A binder for this site on ribosomal RNA small subunit methyltransferase E has to cover nonpolar side chains and exposed backbone while also accommodating the lysine, arginine and glutamine among them. Burying greasy surface is generally favorable, but stripping water from a polar group is costly unless that group gains a partner.

Target sequence: MSHFYLPGNWQESQLIAPESLKHHLRVRRVHAGESIAVFNGAGMVASAGIDPASTEKKLLLNLSNIREDLSREASYPITLIQGLAANEKMDWVIEKAVELGVGTIIPVQAQRSVLRVNVQQDEKKAQKKIDHWQQIIIAACEQCDRTILPTLEAPQTLNQFLASFDVASSGQLPIVLSPLGQLKLVSILKRAPGQGVAIMIGPEGGFDDLELHNIEQKGWLSANMGNRILRTETAGISAISAVHAIWGGF

The starting design, a 70-residue minibinder with three helices: GEAERRQLLGSLQLLHDVAIAAFRDGDREQLDSARDVHRKRKRQADRRPNPDAKRLGARQLAELDAAERQ

Backbone model:
């Protein structure tokens, strides 16, 4: 049975369903006396029943069996830093990264990005992208039964990301994937302590030489995934799968 | 700070382990790459006040050099 996103801290056992959930339940024809599974995006799950006092304007949900369920979450944090790619590729990458257990998604505008948006240059355009990608994240969690919504950061330039992201403080293994990477990803993962990973992927055209140099100067390890050139939408999810295969997340 | 020191020491140890594994596997290209990256990271330690990473990096590079001469 699919579970539905119901935001809130669930301090009250009765809640008003948000409009998006209300439409979702109408499509599914859920009636009074029926129960649905819900999650709050912060690791809590519950059963929700439609209260008979509900009206067309106010759909009242009665929560029961409120509990924490983290069983779908990886035991190590996974951060995906994705060079902005074309809209359809970004949507696909975000959806599949969620399904694979990503904890944080950070879109970055690189020199060769086809999609060009960052919060400093055009806040309204960036917010529209954030809202769109957030809905993809919610739907992906509903489909794969995750109870924690991954964090989605506002799109920023690669330079702003490098200036603000503290590799040392993150505690995550910092890897940038490139066909020119000097190290095999698998070799690094087999020797790493398995405590978390930040994976940086370039846009369709990759990172240019200056970008790779700057990334490496910040402590990122440049790695490859074999002899074939992977598309940007393939690279991130393949790397996450490799992490799970080696660190035991499958 | 301490987090930066820990990250640098951990990075040098990781690169050393990758290089040793490449040496055992006969993977010359990976060994040369791991040594190059380790050397770059050690130079980073030399430019900062991180004496533990500096000593570790020097020892590990010497161990790799000795292994290659056998």

All structures and effects described here are a model's predictions, plausible but untested by experiment. Residues cited with numbers up to 70 are the binder's, and those with higher numbers are the target's. Each design is made from, and compared with, the current lead, initially the starting design.

V18, in the binder's first helix, rests against the target's S187 and R191. What follows from V to S at position 18?

Prediction: The modelled interaction gets much weaker, and the binder has no reliable placement. Small, polar serine probably cannot replace valine's nonpolar packing.

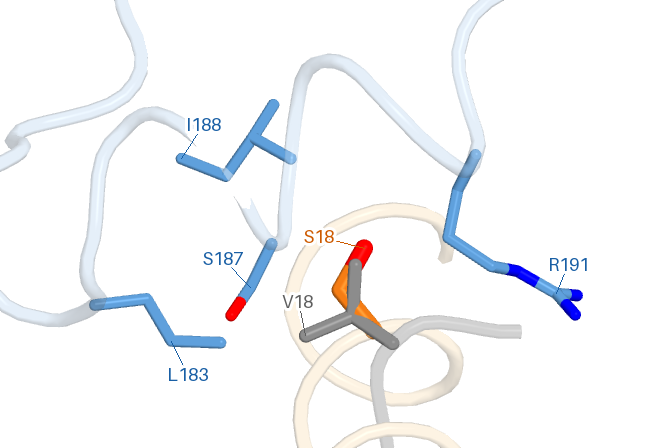
V to S at position 18, with the old side chain gray, the new one orange, and target residues L183, S187, I188 and R191 blue. Throughout, dashed lines are the polar contacts of just the one model drawn; the text goes by what most predictions agree on, which may be fewer bonds.

D32, in the second helix, has no steady partner on the target. How does D to F at position 32 fare?

Prediction: This design is predicted to bind far more weakly. No trustworthy bound arrangement emerges, and the contacts do not explain the loss.

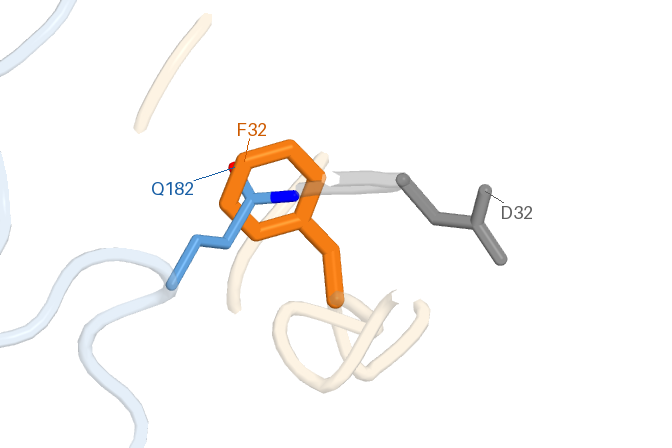
D to F at position 32 near target Q182, with the variant overlaid on the earlier design's pose.

D17 in the first helix lies against R191, while D36 in the second hydrogen-bonds to Q182. What happens with D to I at position 17 plus D to E at position 36?

Prediction: Predicted affinity decreases sharply, leaving the binder's position uncertain. Losing a negative charge beside arginine or lengthening a hydrogen-bonding side chain could be responsible, but the effects cannot be separated.

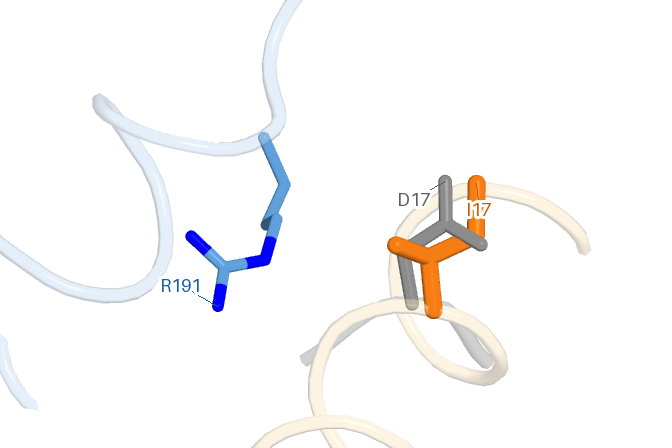
D to I at position 17, beside target R191.

Q7 in the first helix touches V167 and A168, and loop residue D27 forms a salt bridge with K184. What comes of Q to W at position 7 with D to E at position 27?

Prediction: The pair is computed to be strongly unfavorable, with no dependable docking. Tryptophan may be too bulky, or the longer glutamate may misalign the salt bridge.

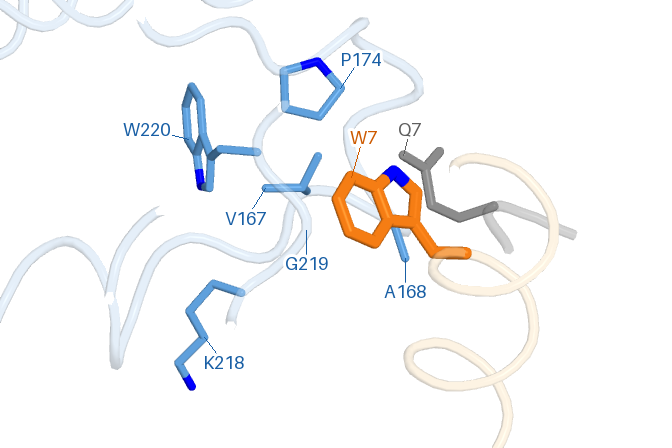
Q to W at position 7, with target V167, A168, P174 and K218 through W220.

At the same contact with V167 and A168, what does Q to N at position 7 do?

Prediction: It is predicted to weaken binding. N7 still touches both residues and adds hydrogen bonds to the backbone of A168 and K218, which perhaps fail to repay the cost of taking its amide out of water.

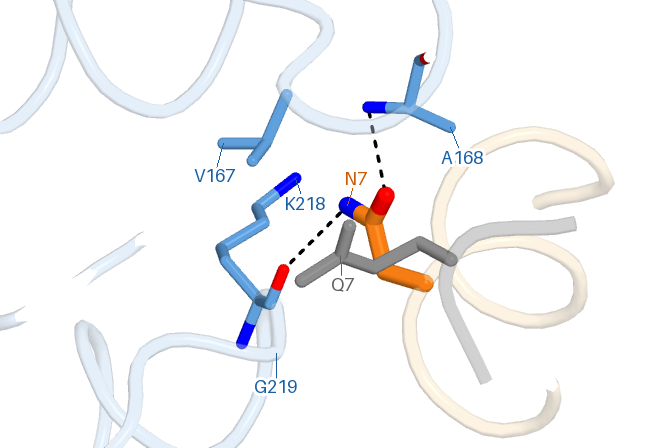
Q to N at position 7 near target V167, A168, K218 and G219, with the old binder overlaid on the new pose.

V to I at position 18 adds a carbon to the side chain that meets S187 and R191. What is the effect?

Prediction: Predicted affinity is about the same, and valine stays. Isoleucine keeps those contacts and also reaches I188, suggesting that either branched, nonpolar side chain fits adequately.

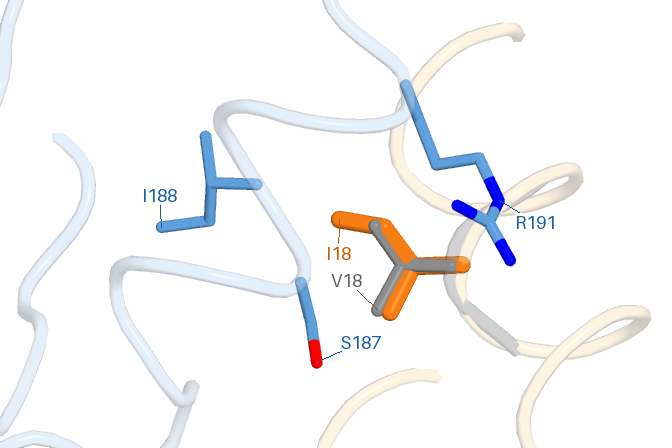
V to I at position 18, facing target S187, I188 and R191.

What if Q to F at position 7 replaces the amide beside V167 and A168 with an aromatic ring?

Prediction: The mutation is predicted to strengthen binding, and this design becomes the current lead. F7 retains both contacts and extends to P174 and G219. Its ring probably covers this largely nonpolar patch without burying a polar side chain.

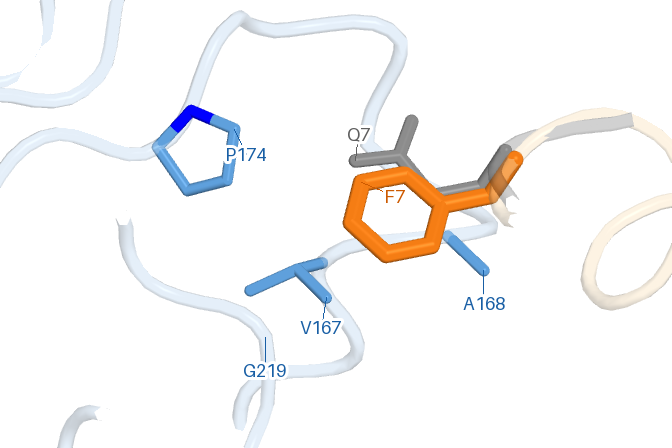
Q to F at position 7, among target V167, A168, P174 and G219.

S33, in the second helix, touches Q182 and hydrogen-bonds to its backbone. How does S to E at position 33 compare?

Prediction: The modelled interaction is essentially unchanged, so serine remains. E33 also touches and hydrogen-bonds to Q182, apparently an even trade.

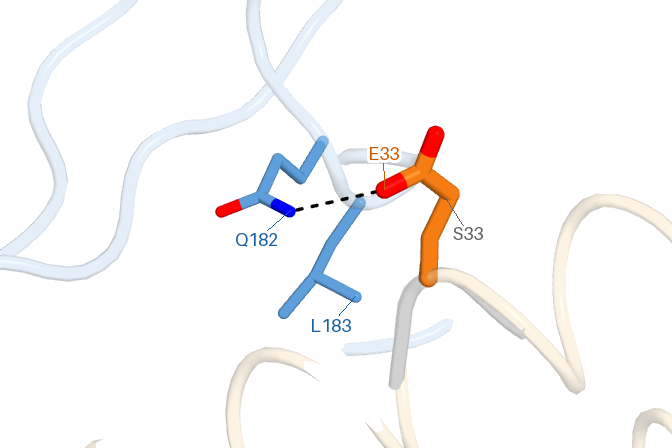
S to E at position 33, next to target Q182 and L183.

And if that serine, bonded to the Q182 backbone, undergoes S to D at position 33?

Prediction: Binding is predicted to weaken greatly, and the complex has no convincing geometry. Aspartate cannot donate serine's hydrogen bond and may lack the reach that lets glutamate form an alternative.

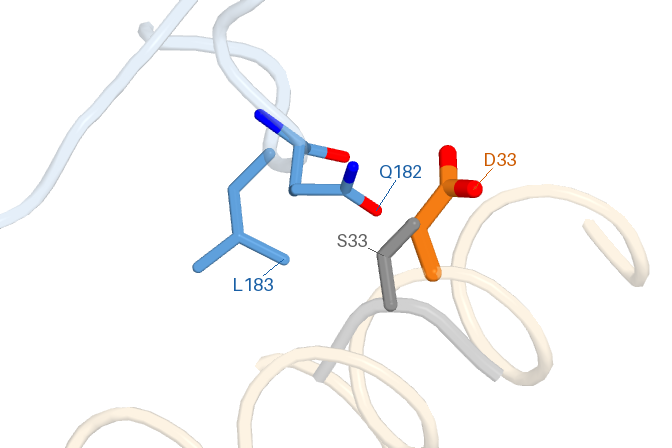
S to D at position 33, next to target Q182 and L183.

Q44 in the second helix only grazes E216 and Q217, and A67 in the third has no lasting target contact. What results from Q to M at position 44 with A to L at position 67?

Prediction: Predicted affinity increases, and both mutations enter the current lead. M44 settles against G219, while L67 finds no steady partner. Methionine may improve packing and leucine may support the fold, but this design isolates neither.

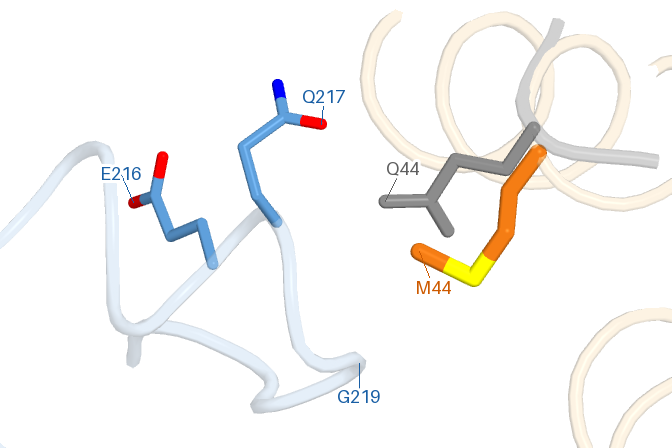
Q to M at position 44, with target E216, Q217 and G219.

E68, also in the third helix, makes no consistent contact with the target. What does E to A at position 68 bring?

Prediction: The design is predicted to bind more tightly and becomes the current lead. A68 stays off the interface, but A21 now meets R191 and M44 meets Q217. The effect is presumably indirect, perhaps through helix stability or overall charge.

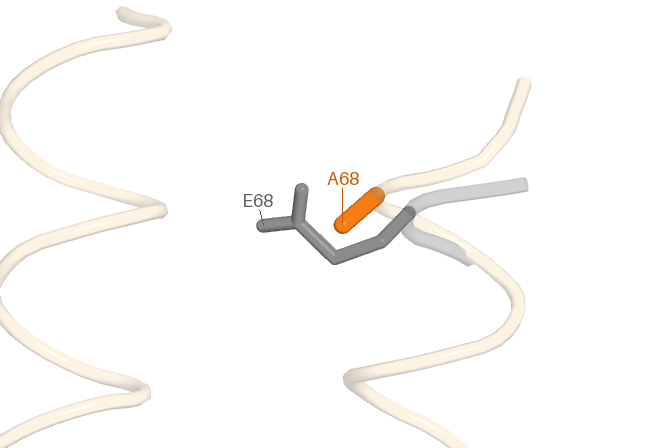
E to A at position 68, with no target residue close enough to show.

F7 covers V167, A168, P174 and G219, and D36 hydrogen-bonds to Q182. How do F to M at position 7 and D to E at position 36 fare together?

Prediction: The modelled interaction gets weaker. M7 holds only V167 and A168, E36 merely brushes Q182, and M44 loses G219. Reduced nonpolar coverage and the missing hydrogen bond could each contribute.

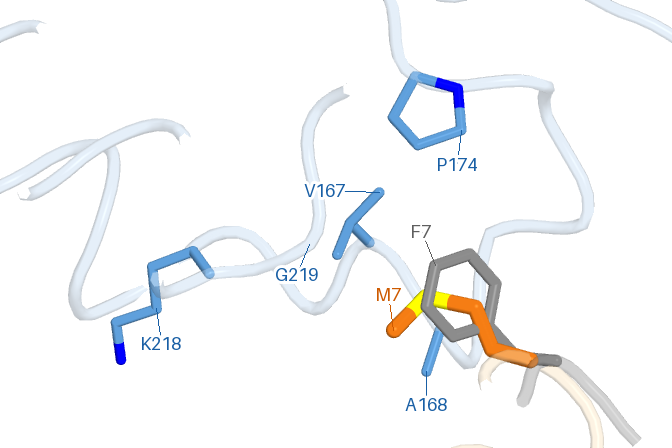
F to M at position 7, among target V167, A168, P174, K218 and G219.

M44 lies against Q217 and G219. What is expected from M to T at position 44?

Prediction: The mutation is computed to be unfavorable. T44 scarcely reaches Q217, probably because it is too short, and its branched side chain is also less suited to a helix.

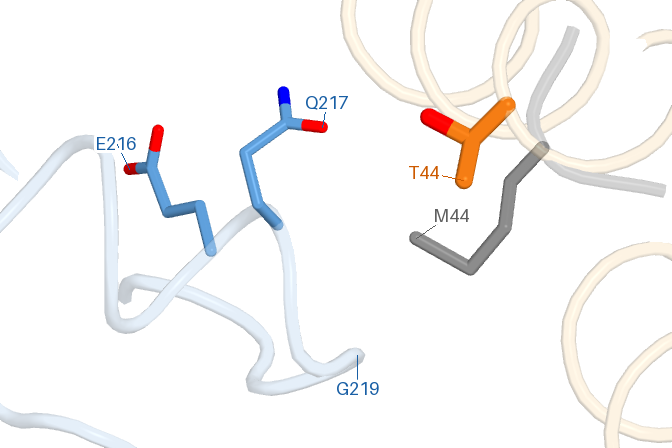
M to T at position 44, with target E216, Q217 and G219.

F to V at position 7 puts a branched side chain where the ring meets V167, A168, P174 and G219. What happens?

Prediction: Predicted affinity decreases steeply. V7 touches only A168, and M44 loses G219. Nonpolar character alone seems insufficient without the size to span the patch.

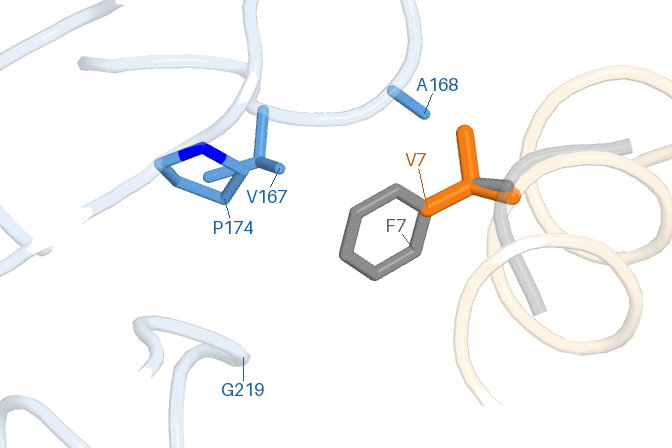
F to V at position 7, among target V167, A168, P174 and G219.

N50 sits in a binder loop with no stable target contact. What follows from N to Y at position 50?

Prediction: The modelled interaction gets stronger, and Y50 joins the current lead. Tyrosine makes no steady contact either, while A21 loses R191 and M44 loses G219, so the contacts leave this gain unexplained.

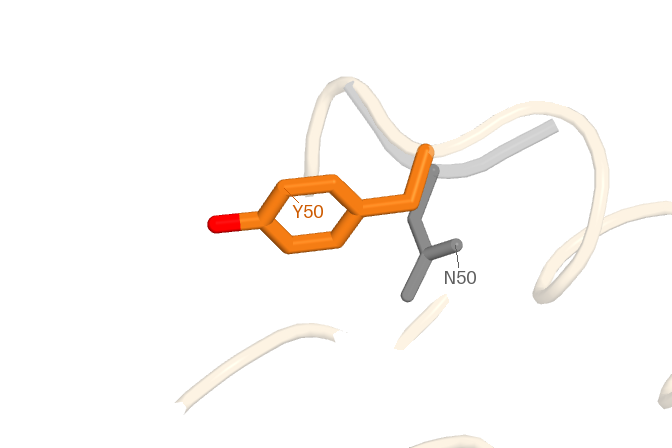
N to Y at position 50, with no target residue near enough to draw.

V18 still rests on S187 and R191. How does V to Q at position 18 compare?

Prediction: This design is predicted to bind more weakly. Q18 touches S187 and I188, and Q30 gains contact with K184, but both position 18 and D17 lose R191. As with serine, a polar group seems a poor match for the hydrocarbon stretch of this arginine.

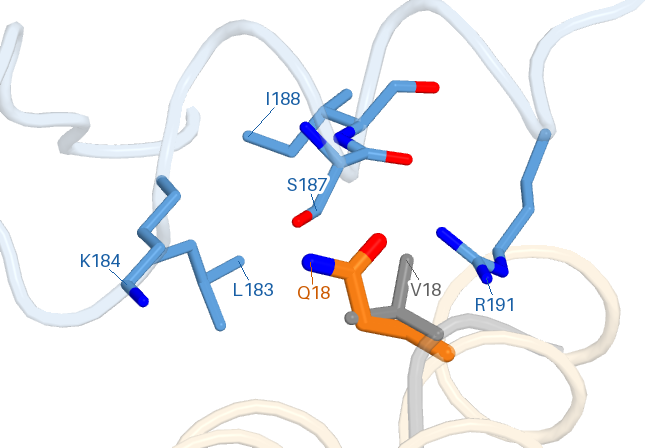
V to Q at position 18, with target L183, K184, S187, I188 and R191.

In the current lead, Q30 of the second helix only skims Q182, L183, K184 and S187. What does Q to M at position 30 do?

Prediction: It is computed to be roughly neutral, and glutamine is retained. M30 nestles against L183 and K184, but that packing apparently offers little net benefit.

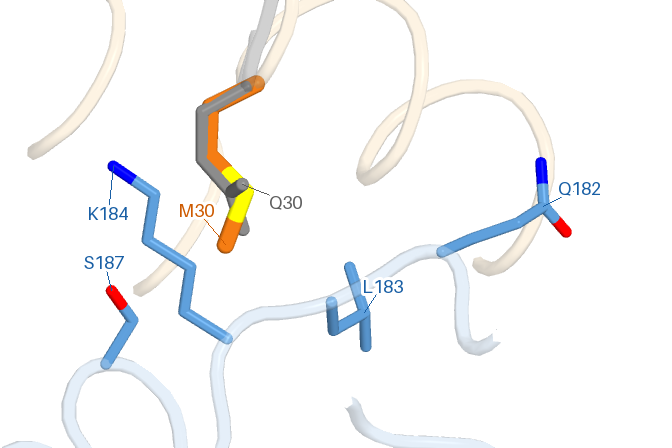
Q to M at position 30, beside target Q182, L183, K184 and S187.

L14, in the first helix, sits against R191 and A192. What is the effect of L to F at position 14?

Prediction: The mutation is predicted to weaken binding. F14 keeps those partners and adds L173, I188 and L221, but F7 loses P174, D17 loses R191 and V18 loses S187. The larger ring probably gains its contacts by displacing its neighbors.

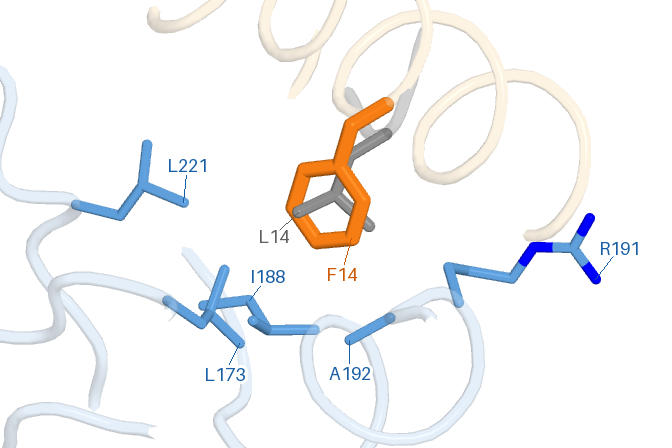
L to F at position 14, among target L173, I188, R191, A192 and L221.

The best design overall carries Q to F at position 7, Q to M at position 44, N to Y at position 50, A to L at position 67 and E to A at position 68. It is predicted to bind far more tightly than the starting design, with a confidently modelled interface.

Its sequence: GEAERRFLLGSLQLLHDVAIAAFRDGDREQLDSARDVHRKRKRMADRRPYPDAKRLGARQLAELDALARQ

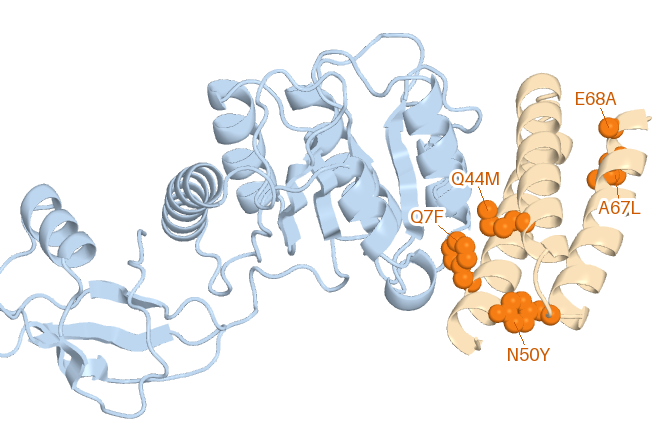
The whole final complex, with the target pale blue, the binder pale orange, and side chains that differ from the start as orange spheres.

Against this target, the predictions favor nonpolar side chains of well-matched size along the first helix. Position 7 does best with phenylalanine across V167, A168, P174 and G219. Position 14 prefers leucine to phenylalanine beside R191 and A192, and position 18 takes valine or isoleucine against S187 and R191. A3 on A168, L15 on L221 and D17 on R191 complete that face.

The rest of the modelled interface is more polar. D27 pairs with K184, S33, D36 and K40 hydrogen-bond to Q182, V37 lies against Q182 and L183, and R41 bonds to the G219 backbone. Methionine is favored over threonine at position 44, although it is not among the final design's steady contacts, and Y50 and A68 appear to help indirectly.

The predictions argue against short side chains at position 7, polar ones at 18, phenylalanine at 14 or 32, and aspartate at 33. Mutations of D17, D27 and D36, and tryptophan at 7, appear only in unfavorable pairs, so they warrant caution without individual blame. Added contacts alone do not ensure higher predicted affinity, particularly when they come at a neighbor's expense.